# Designing a nanobody against the UPF0102 protein GCM10010885_00530

The target is the UPF0102 protein GCM10010885_00530, from Bacillota.

Target sequence: MRANRTDIGRLGEQFAAEYVERCLGWRVVARNWRTRRGELDLVALDGETLVMVEVRTRQTDRYGTPEESVDARKVNRLLRVARQFVAQTPGFAAAEVRFDLIAVDVADGMVGQFRHVRRITDDVAW

Starting nanobody, numbered sequentially along its chain: DVQLQASGGGSVQAGGSLRLSCVASQNTESFAIIGWYRQVPGSQRERVALIALDTTYYAGSVEGRFTISRDNAKNSIYLQMNNLKPEDSAVYYCRAEYGRSYWGQGTQVTVSS

Modelled complex:
């Protein structure tokens, strides 16, 4: 039985949240935080740094490293939504902010590999 | 970077057992995914066994015969291989995922009829 795309996306997002919390020791502070301008998939604290994590999931049974990039328009949308999050959430106004990508490959209902790309906005002012 | 050192391969007759070991340069509890793969010359690398957080997978050809495990106190990942068959002959690779894939060097397993 194959999972549909909504179920695959939930699996990838749940895996990413568990990975950052259990394996990296980050503190998850928000998931699927929505505004009219967009959504933050996962927001976590890496020490004093507030990390906005974009989560992408694809269904594949190949072993190769996923090629992932975030284009400039998506980055600008993420920055806009992240500024809104910081403005609306007490305690984060002075936090350093970083944007990461977690790309998750799922096959047969199971995560088979993933890639965590740190600082996907190094060339973009915060 | 994560370093992985695989060992425990060798030659064995069909029906025998081997235990593969993979020692990591850091605590294995931090790995979101651990696994064993195998490859024969001229073929693509095949997934044999995998643990992804709370989920365990085995290839159908090895289910019931192979067991993946880890011992975080020894920073080690294991593959217990029982009732070995000639078609299990391959180079076996351990793998860990910690934001990306890290691979050990291969260890040869040869099963004689």
């Amino acid at each position: 039985m194959r999972a549909n795309r909504t179920d695959i996306g939930r699996l990838g997002e749940q895996f990413a949240a568990e990975y950052v919390e259990r394996c990296l020791g980050w503190r998850v502070v928000a998931r699927n935080w929505r505004t009219r301008r967009g959504e933050l998939d996962l927001v976590a604290l890496d020490g004093e740094t507030l990390v906005m994590v974009e989560v992408r999931t694809r269904q594949t049974d190949r072993y190769g490293t996923p090629e992932e990039s975030v284009d400039a328009r998506k980055v600008n949308r993420l920055l806009r939504v992240a500024r809104q999050f910081v403005a609306q959430t007490p305690g984060f106004a002075a936090a350093e902010v970083r944007f990461d990508l977690i790309a998750v490959d799922v096959a047969d209902g199971m995560v088979g590999q993933f890639r965590h790309v740190r600082r996907i906005t190094d060339d973009v002012a915060w | 970077d994560v370093q992985l050192q695989a060992s425990g391969g060798g030659s064995v007759q069909a029906g025998g057992s081997l235990r593969l070991s993979c020692v990591a340069s850091q605590n294995t509890e931090s790995f979101a995914i651990i696994g064993w793969y195998r490859q024969v010359p001229g073929s693509q690398r095949e997934r044999v066994a995998l643990i992804a957080l709370d989920t365990t997978y085995y290839a159908g050809s090895v289910e019931g015969r192979f067991t993946i495990s880890r011992d975080n106190a020894k920073n080690s990942i294991y593959l217990q291989m029982n009732n070995l068959k000639p078609e299990d002959s391959a180079v076996y690779y351990c793998r860990a995922e910690y934001g990306r894939s890290y691979w050990g060097q291969g260890t040869q397993v040869t099963v004689s009829s």

Every structure and effect described here comes from computation rather than measurement.

## CDR3 and the target's strand

Could Gly99 to Thr, in CDR3, give the binder a tighter hold on the target? No, the predicted hold stays similar. Gly99 uses its backbone to hydrogen bond with the target's Tyr19 and with the backbone of His116. Threonine keeps only the His116 bond, so the link to Tyr19 seems dispensable here.

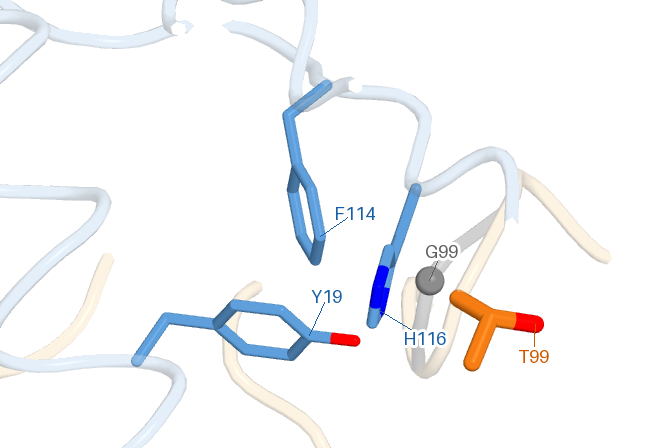
Gly99 to Thr near the target's Tyr19, Phe114 and His116, with the old side chain gray, the new one orange and target residues blue. Dashes in these pictures mark polar contacts in a single prediction; the text follows the consensus of the predictions, so the two can differ.

Does binding get worse or better with Gly99 to Arg? Most likely neither, by prediction. Arginine also drops the Tyr19 bond and keeps the one to His116. It rests against His116 but brings its positive charge near the target's Arg118, and these effects may cancel.

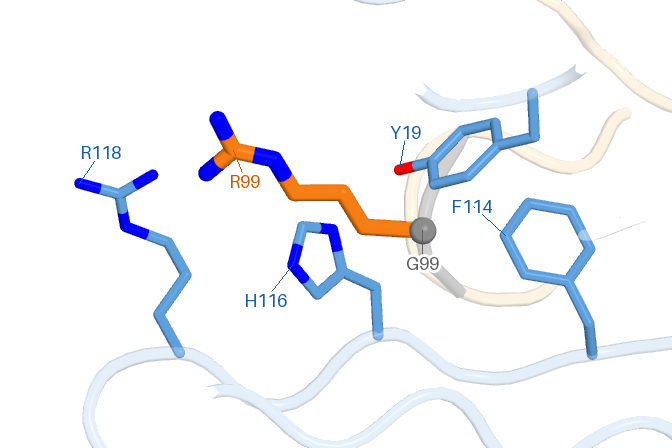
Gly99 to Arg beside the target's Tyr19, Phe114, His116 and Arg118.

Is binding impaired by Arg95 to Trp, also in CDR3? Yes, predicted binding is severely impaired. Arg95 hydrogen bonds to the backbone of the target's Gly112, in a strand. With tryptophan, the binder docks differently and the new ring lies against the target's helical Arg22. The long, flexible arginine probably anchors the binder in a way a rigid ring cannot.

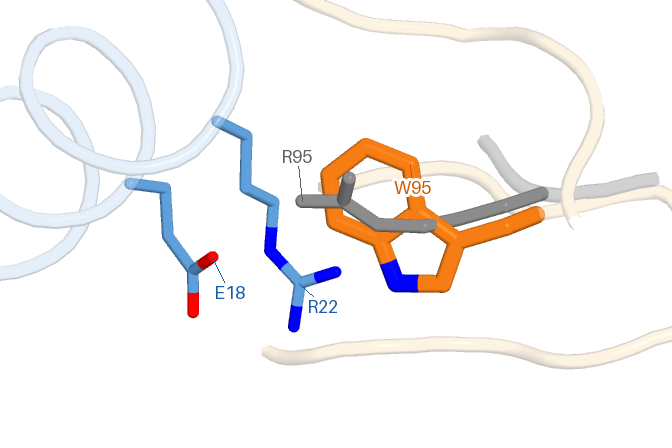
Arg95 to Trp near the target's Glu18 and Arg22, with the old binder laid onto the new pose.

## The binder's loops and the target's helix

Does binding survive Leu53 to Tyr in CDR2, together with Arg95 to His, intact? No, it is predicted to weaken sharply. Before, Leu53 leans on the target's helical Phe15 and Arg95 reaches the Gly112 backbone. Afterwards, the binder cannot be placed reliably. Histidine may be too short or tyrosine a poor fit, but this design cannot separate the two.

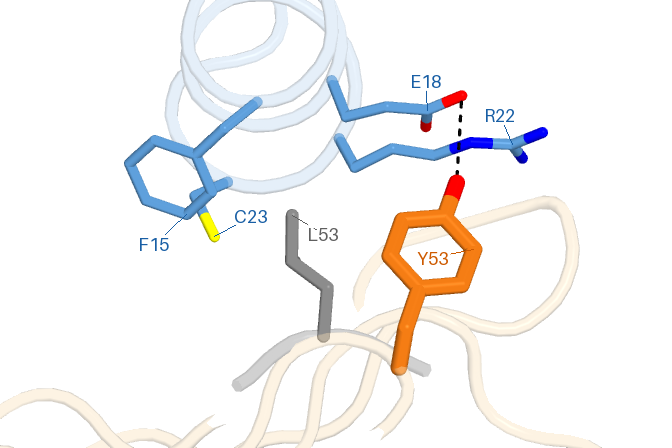
Leu53 to Tyr with the target's Phe15, Glu18, Arg22 and Cys23.

Suppose someone swaps in Ala32 to Gly in CDR1, along with Gly99 to Arg. Would that be an upgrade for binding? No, a predicted downgrade. Ala32 nestles against the target's Phe15, Tyr19 and Phe114, which glycine only grazes, and the binder's Leu50 loses contact with Gly112. Arg99 again sits by the target's His116 and Arg118. Since Arg99 alone is neutral, the likely cause is the loss of alanine's methyl group from among the aromatic rings.

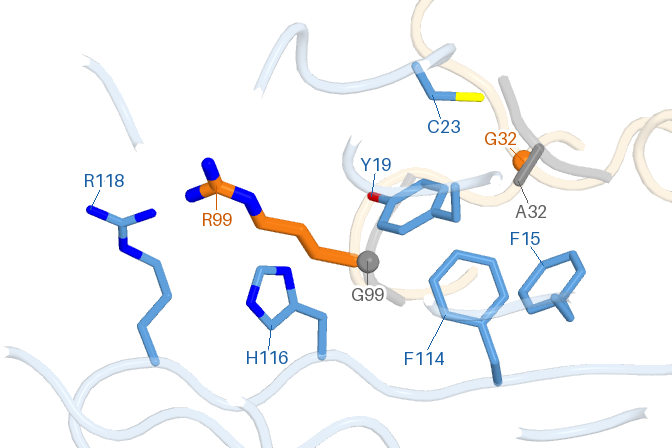
Gly99 to Arg and Ala32 to Gly among the target's Phe15, Tyr19, Cys23, Phe114, His116 and Arg118.

Is complex formation favoured or disfavoured by Leu53 to Tyr alone? Strongly disfavoured, in the prediction. Leucine's nonpolar contact with the target's Phe15 gives way to an uncertain docking. Tyrosine is thus enough to explain the earlier pair's result, and the effect of His95 remains unknown. Either the ring's shape or its polar hydroxyl could be responsible.

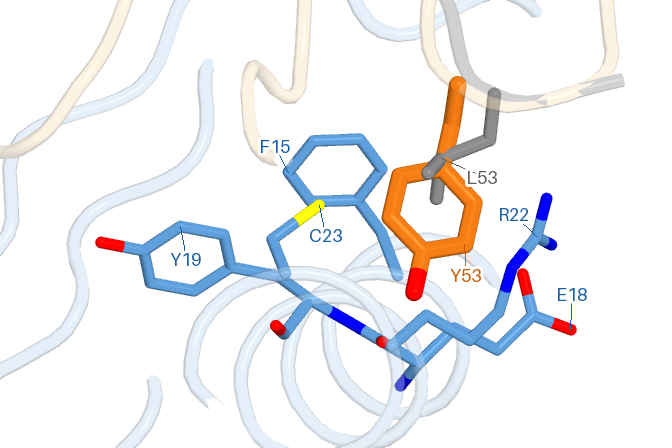
Leu53 to Tyr, laid onto the earlier pose, by the target's Phe15, Glu18, Tyr19, Arg22 and Cys23.

Could Glu29 to Leu in CDR1, Leu50 to Ile in CDR2 and Arg95 to Leu tighten the hold? No, the predicted hold is far looser. The binder shifts to another orientation. Position 29 goes from brushing the target's Cys23 to brushing Met110, while position 50 leaves Met110 and Gly112 for faint contact with Arg22 and Cys23. Leu95 cannot make arginine's hydrogen bond and settles on Arg22, as tryptophan does. That resemblance casts suspicion on position 95 without clearing the others.

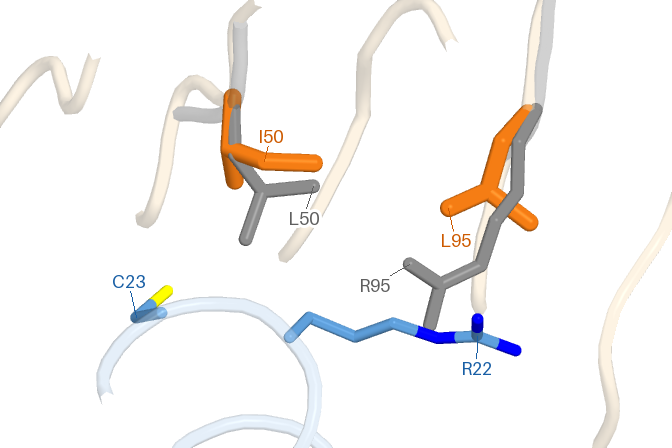
Leu50 to Ile and Arg95 to Leu near the target's Arg22 and Cys23, with the old binder laid onto the new pose.

Can you tell whether binding gets worse or better with Ser30 to Arg, Phe31 to Tyr and Ala32 to Asp, all in CDR1? Much worse, the prediction suggests, and no dependable docking emerges. Ser30 and Phe31 only skim the target's Cys23, whereas Ala32 sits among Phe15, Tyr19 and Phe114. Burying a charged aspartate there would probably be costly, though any of the three could contribute.

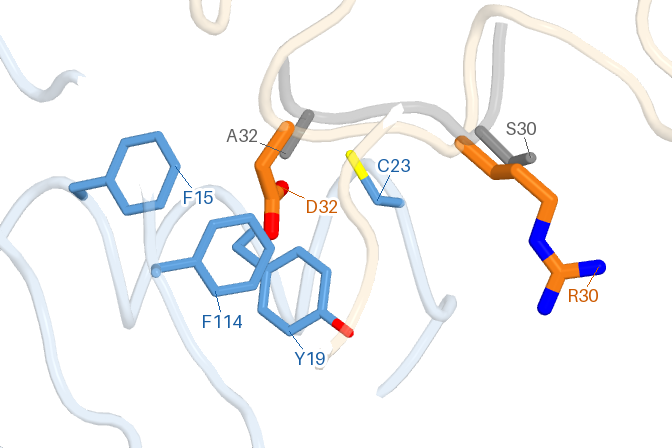
Ala32 to Asp and Ser30 to Arg, laid onto the earlier pose, by the target's Phe15, Tyr19, Cys23 and Phe114.

## Around the target's Phe114 and Phe15

Is binding impaired by Arg100 to Lys in CDR3? No, it is predicted to be preserved. Both side chains are long and positive, and both make only glancing contact with the target's Phe114, so little changes.

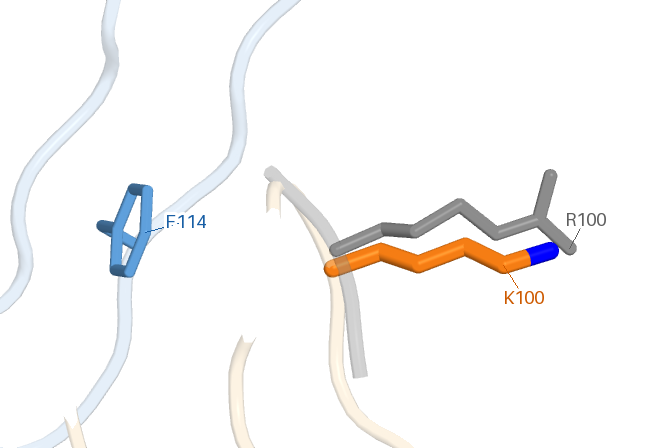
Arg100 to Lys beside the target's Phe114.

Does binding come through Phe31 to Leu, Leu50 to Phe and Leu53 to Asp intact? No, predicted binding falls steeply, and the binder's position becomes uncertain. Phe31 is peripheral, near the target's Cys23, but Leu50 lies on Met110 and Gly112, and Leu53 on Phe15. A ring at 50 might crowd the strand, and aspartate at 53 would face both a nonpolar ring and the like-charged Glu18. Neither explanation is tested separately.

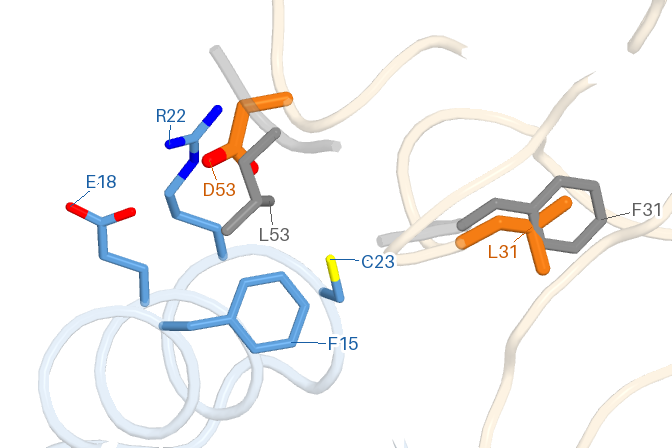
Leu53 to Asp and Phe31 to Leu, laid onto the earlier pose, by the target's Phe15, Glu18, Arg22 and Cys23.

Suppose Ile33 to Thr in CDR1 comes with Glu97 to Trp in CDR3. Would that be an upgrade? No, a large predicted downgrade, with no convincing placement of the binder. Ile33 spans the target's Phe15, Gln113 and Phe114, and Glu97 also lies against Gln113 and Phe114. Threonine offers less nonpolar surface and tryptophan needs much more room, so either could disturb this shared patch.

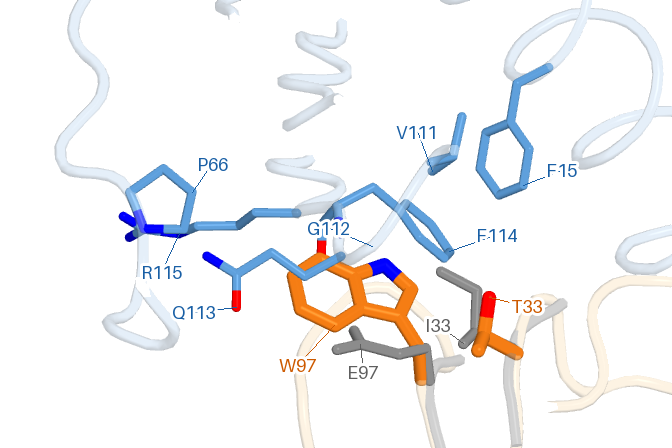
Glu97 to Trp and Ile33 to Thr, laid onto the earlier pose, near the target's Phe15, Gln113, Phe114 and their neighbours.

Is complex formation favoured or disfavoured by Ser30 to Tyr, Leu53 to Phe and Glu97 to His? Favoured, by prediction, and this design becomes the running best. Where leucine meets just the target's Phe15, Phe53 also covers Glu18, Tyr19, Arg22 and Cys23. His97 stays against Gln113 and Phe114 and adds a hydrogen bond to the Phe114 backbone. Tyr30 gives up serine's light touch on Cys23 and finds no lasting partner.

Elsewhere, the binder's Arg47 bonds to the target's Ala107 backbone, Tyr57 meets Asp108 and Tyr98 meets Tyr19. The binder's Ala32, Ile33 and Leu50 lose contact with Tyr19, Phe114 and Gly112, respectively. No single substitution can take the credit. Still, the contrast with Tyr53 suggests that the helix accepts a ring but not its hydroxyl, although the accompanying substitutions may matter too.

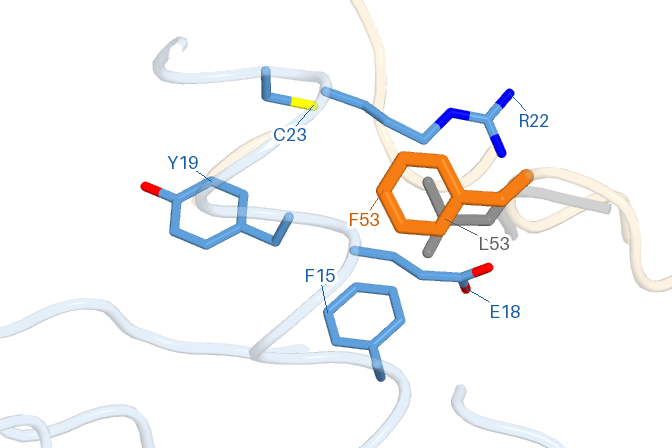
Leu53 to Phe with the target's Phe15, Glu18, Tyr19, Arg22 and Cys23.

## CDR2 and CDR3 across helix and strand

Could Asp54 to Trp, in CDR2, give the running best a tighter hold? No, the predicted hold is much looser. Asp54 forms a salt bridge with the target's Arg22 while lying near the negative Glu18. With tryptophan, the binder has no well-defined docking. A large, mostly nonpolar ring may fit poorly at this charged spot.

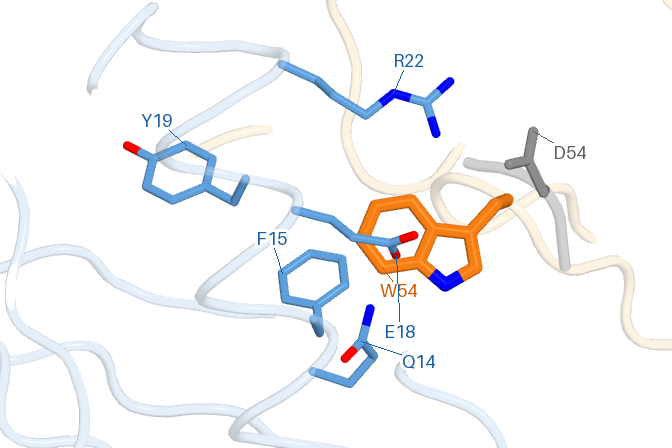
Asp54 to Trp, laid onto the earlier pose, by the target's Gln14, Phe15, Glu18, Tyr19 and Arg22.

Does binding get worse or better with Phe53 to Ala? Far worse, according to the prediction. A methyl group cannot cover the target's helix from Phe15 to Cys23 as the ring does, and the docking becomes unreliable. This single substitution suggests that substantial nonpolar bulk is needed here.

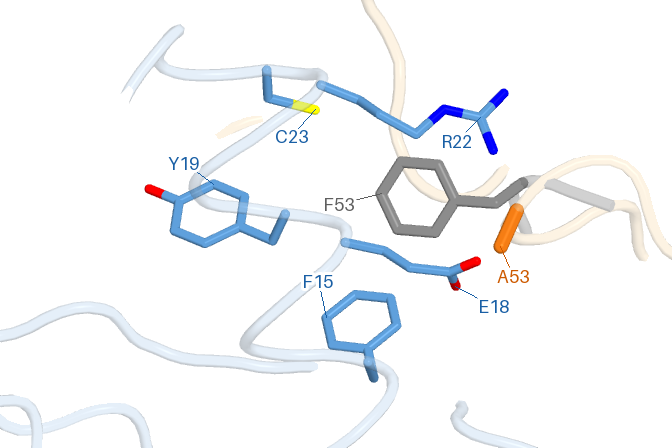
Phe53 to Ala, laid onto the earlier pose, by the target's Phe15, Glu18, Tyr19, Arg22 and Cys23.

Is binding impaired by Thr56 to Ser in CDR2 with Tyr98 to Thr in CDR3? Not at all; predicted binding is enhanced, and the running best takes on both. Neither residue at 56 touches the target consistently. Tyr98 presses on the target's Tyr19 and Cys23, while the smaller threonine only brushes these and Phe114. The binder's Tyr57 also leaves Asp108. The contacts do not explain the gain or show which substitution supplies it.

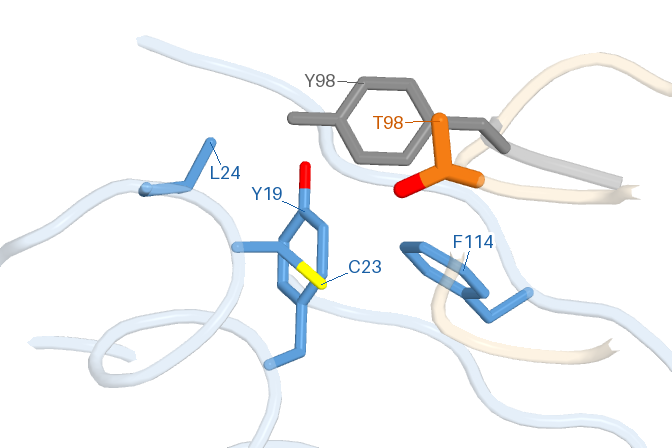
Tyr98 to Thr near the target's Tyr19, Cys23, Leu24 and Phe114.

Does binding survive Tyr57 to Phe, in CDR2, intact? Yes, it is predicted to stay about the same, and the running best keeps tyrosine. Either ring lies on the target's Met110, so the hydroxyl appears to add little.

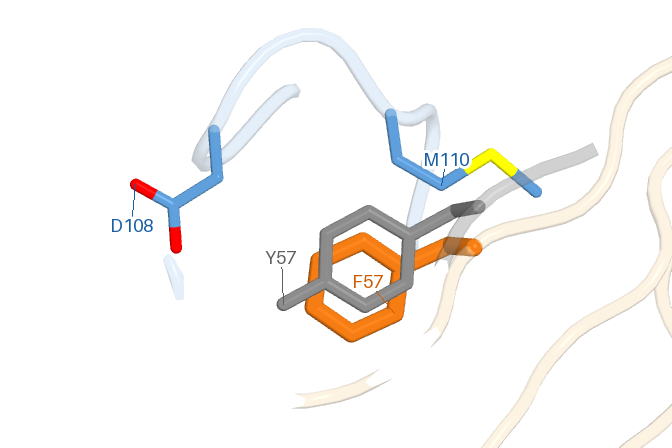
Tyr57 to Phe beside the target's Asp108 and Met110.

Suppose someone swaps in Asp54 to Ser. Would that be an upgrade? No, the prediction is more of a wash, and aspartate stays. Serine gives up the salt bridge to the target's Arg22 but also removes the repulsion from Glu18, which it just grazes. These may offset each other, which makes bulk a likelier explanation than lost charge for the tryptophan result.

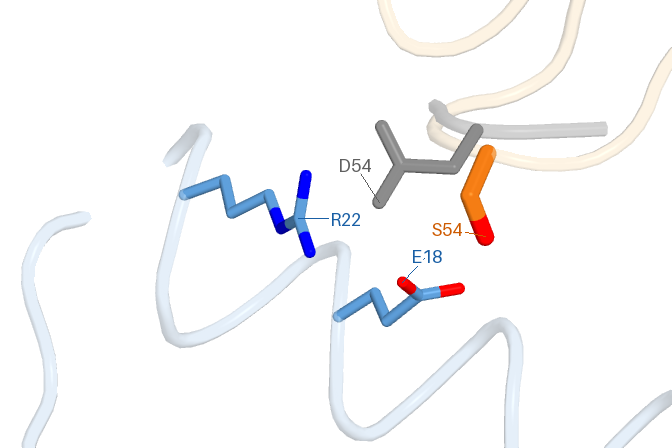
Asp54 to Ser beside the target's Glu18 and Arg22.

Is complex formation favoured or disfavoured by His97 to Asn? Favoured, in the prediction, so asparagine joins the running best. It keeps both the contact with the target's Phe114 and the hydrogen bond to its backbone, while letting go of Gln113. The binder's Tyr30 now reaches Cys23, Ile33 moves from Gly112 back to Phe114, and Leu50 regains Gly112. Meanwhile, Ala32 leaves Phe15 and Arg47 loses its bond to Ala107. A smaller polar side chain may let its neighbours settle more closely on the strand.

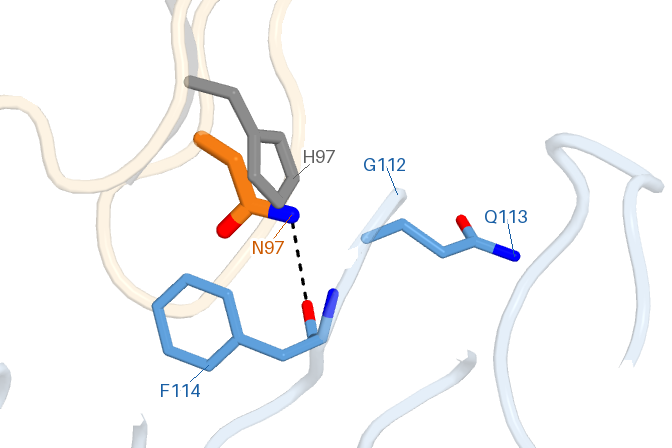
His97 to Asn beside the target's Gly112, Gln113 and Phe114.

## The interface as a whole

The best design overall carries Ser30 to Tyr, Leu53 to Phe, Thr56 to Ser, Glu97 to Asn and Tyr98 to Thr. Its interface is modelled with confidence, and it is predicted to bind far better than the starting nanobody.

Final sequence: DVQLQASGGGSVQAGGSLRLSCVASQNTEYFAIIGWYRQVPGSQRERVALIAFDTSYYAGSVEGRFTISRDNAKNSIYLQMNNLKPEDSAVYYCRANTGRSYWGQGTQVTVSS

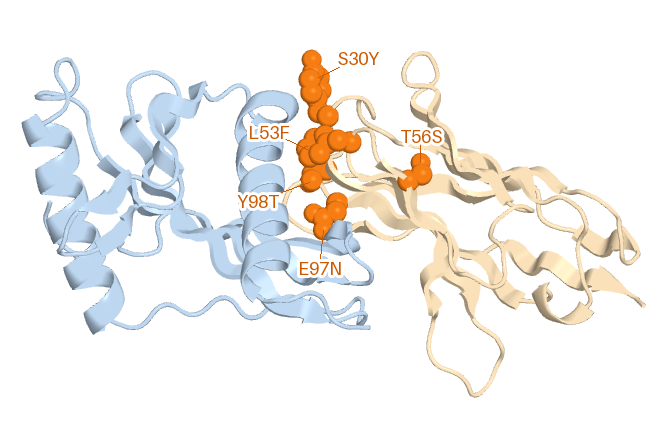
The final complex, with the target pale blue, the binder pale orange and side chains that differ from the start as orange spheres.

Against the target's helix, the predictions favour a sizeable nonpolar residue at binder position 53, with phenylalanine in the best design. Beside it, position 54 accepts a small polar or acidic side chain. Near the target's Phe15 and Phe114, they support keeping the binder's Ala32 and Ile33.

Along the target's strand, they favour Arg95, which ends up bonded to Gln113, and a compact hydrogen-bonding residue at 97, with asparagine preferred to histidine. Position 99 bonds to the target's His116 through its backbone and tolerates varied side chains. The binder's Leu50 covers Gly112, while Thr55 and an aromatic ring at 57 cover Met110. Framework residues Tyr37, Arg45 and Trp103 meet the target's Tyr63, though their importance is untested.

The predictions argue against tyrosine or alanine at 53, tryptophan at 54 or 95, and glycine at 32. Aspartate at 32 or 53, leucine at 95, threonine at 33 and tryptophan at 97 are also suspect, but only on the evidence of combined substitutions.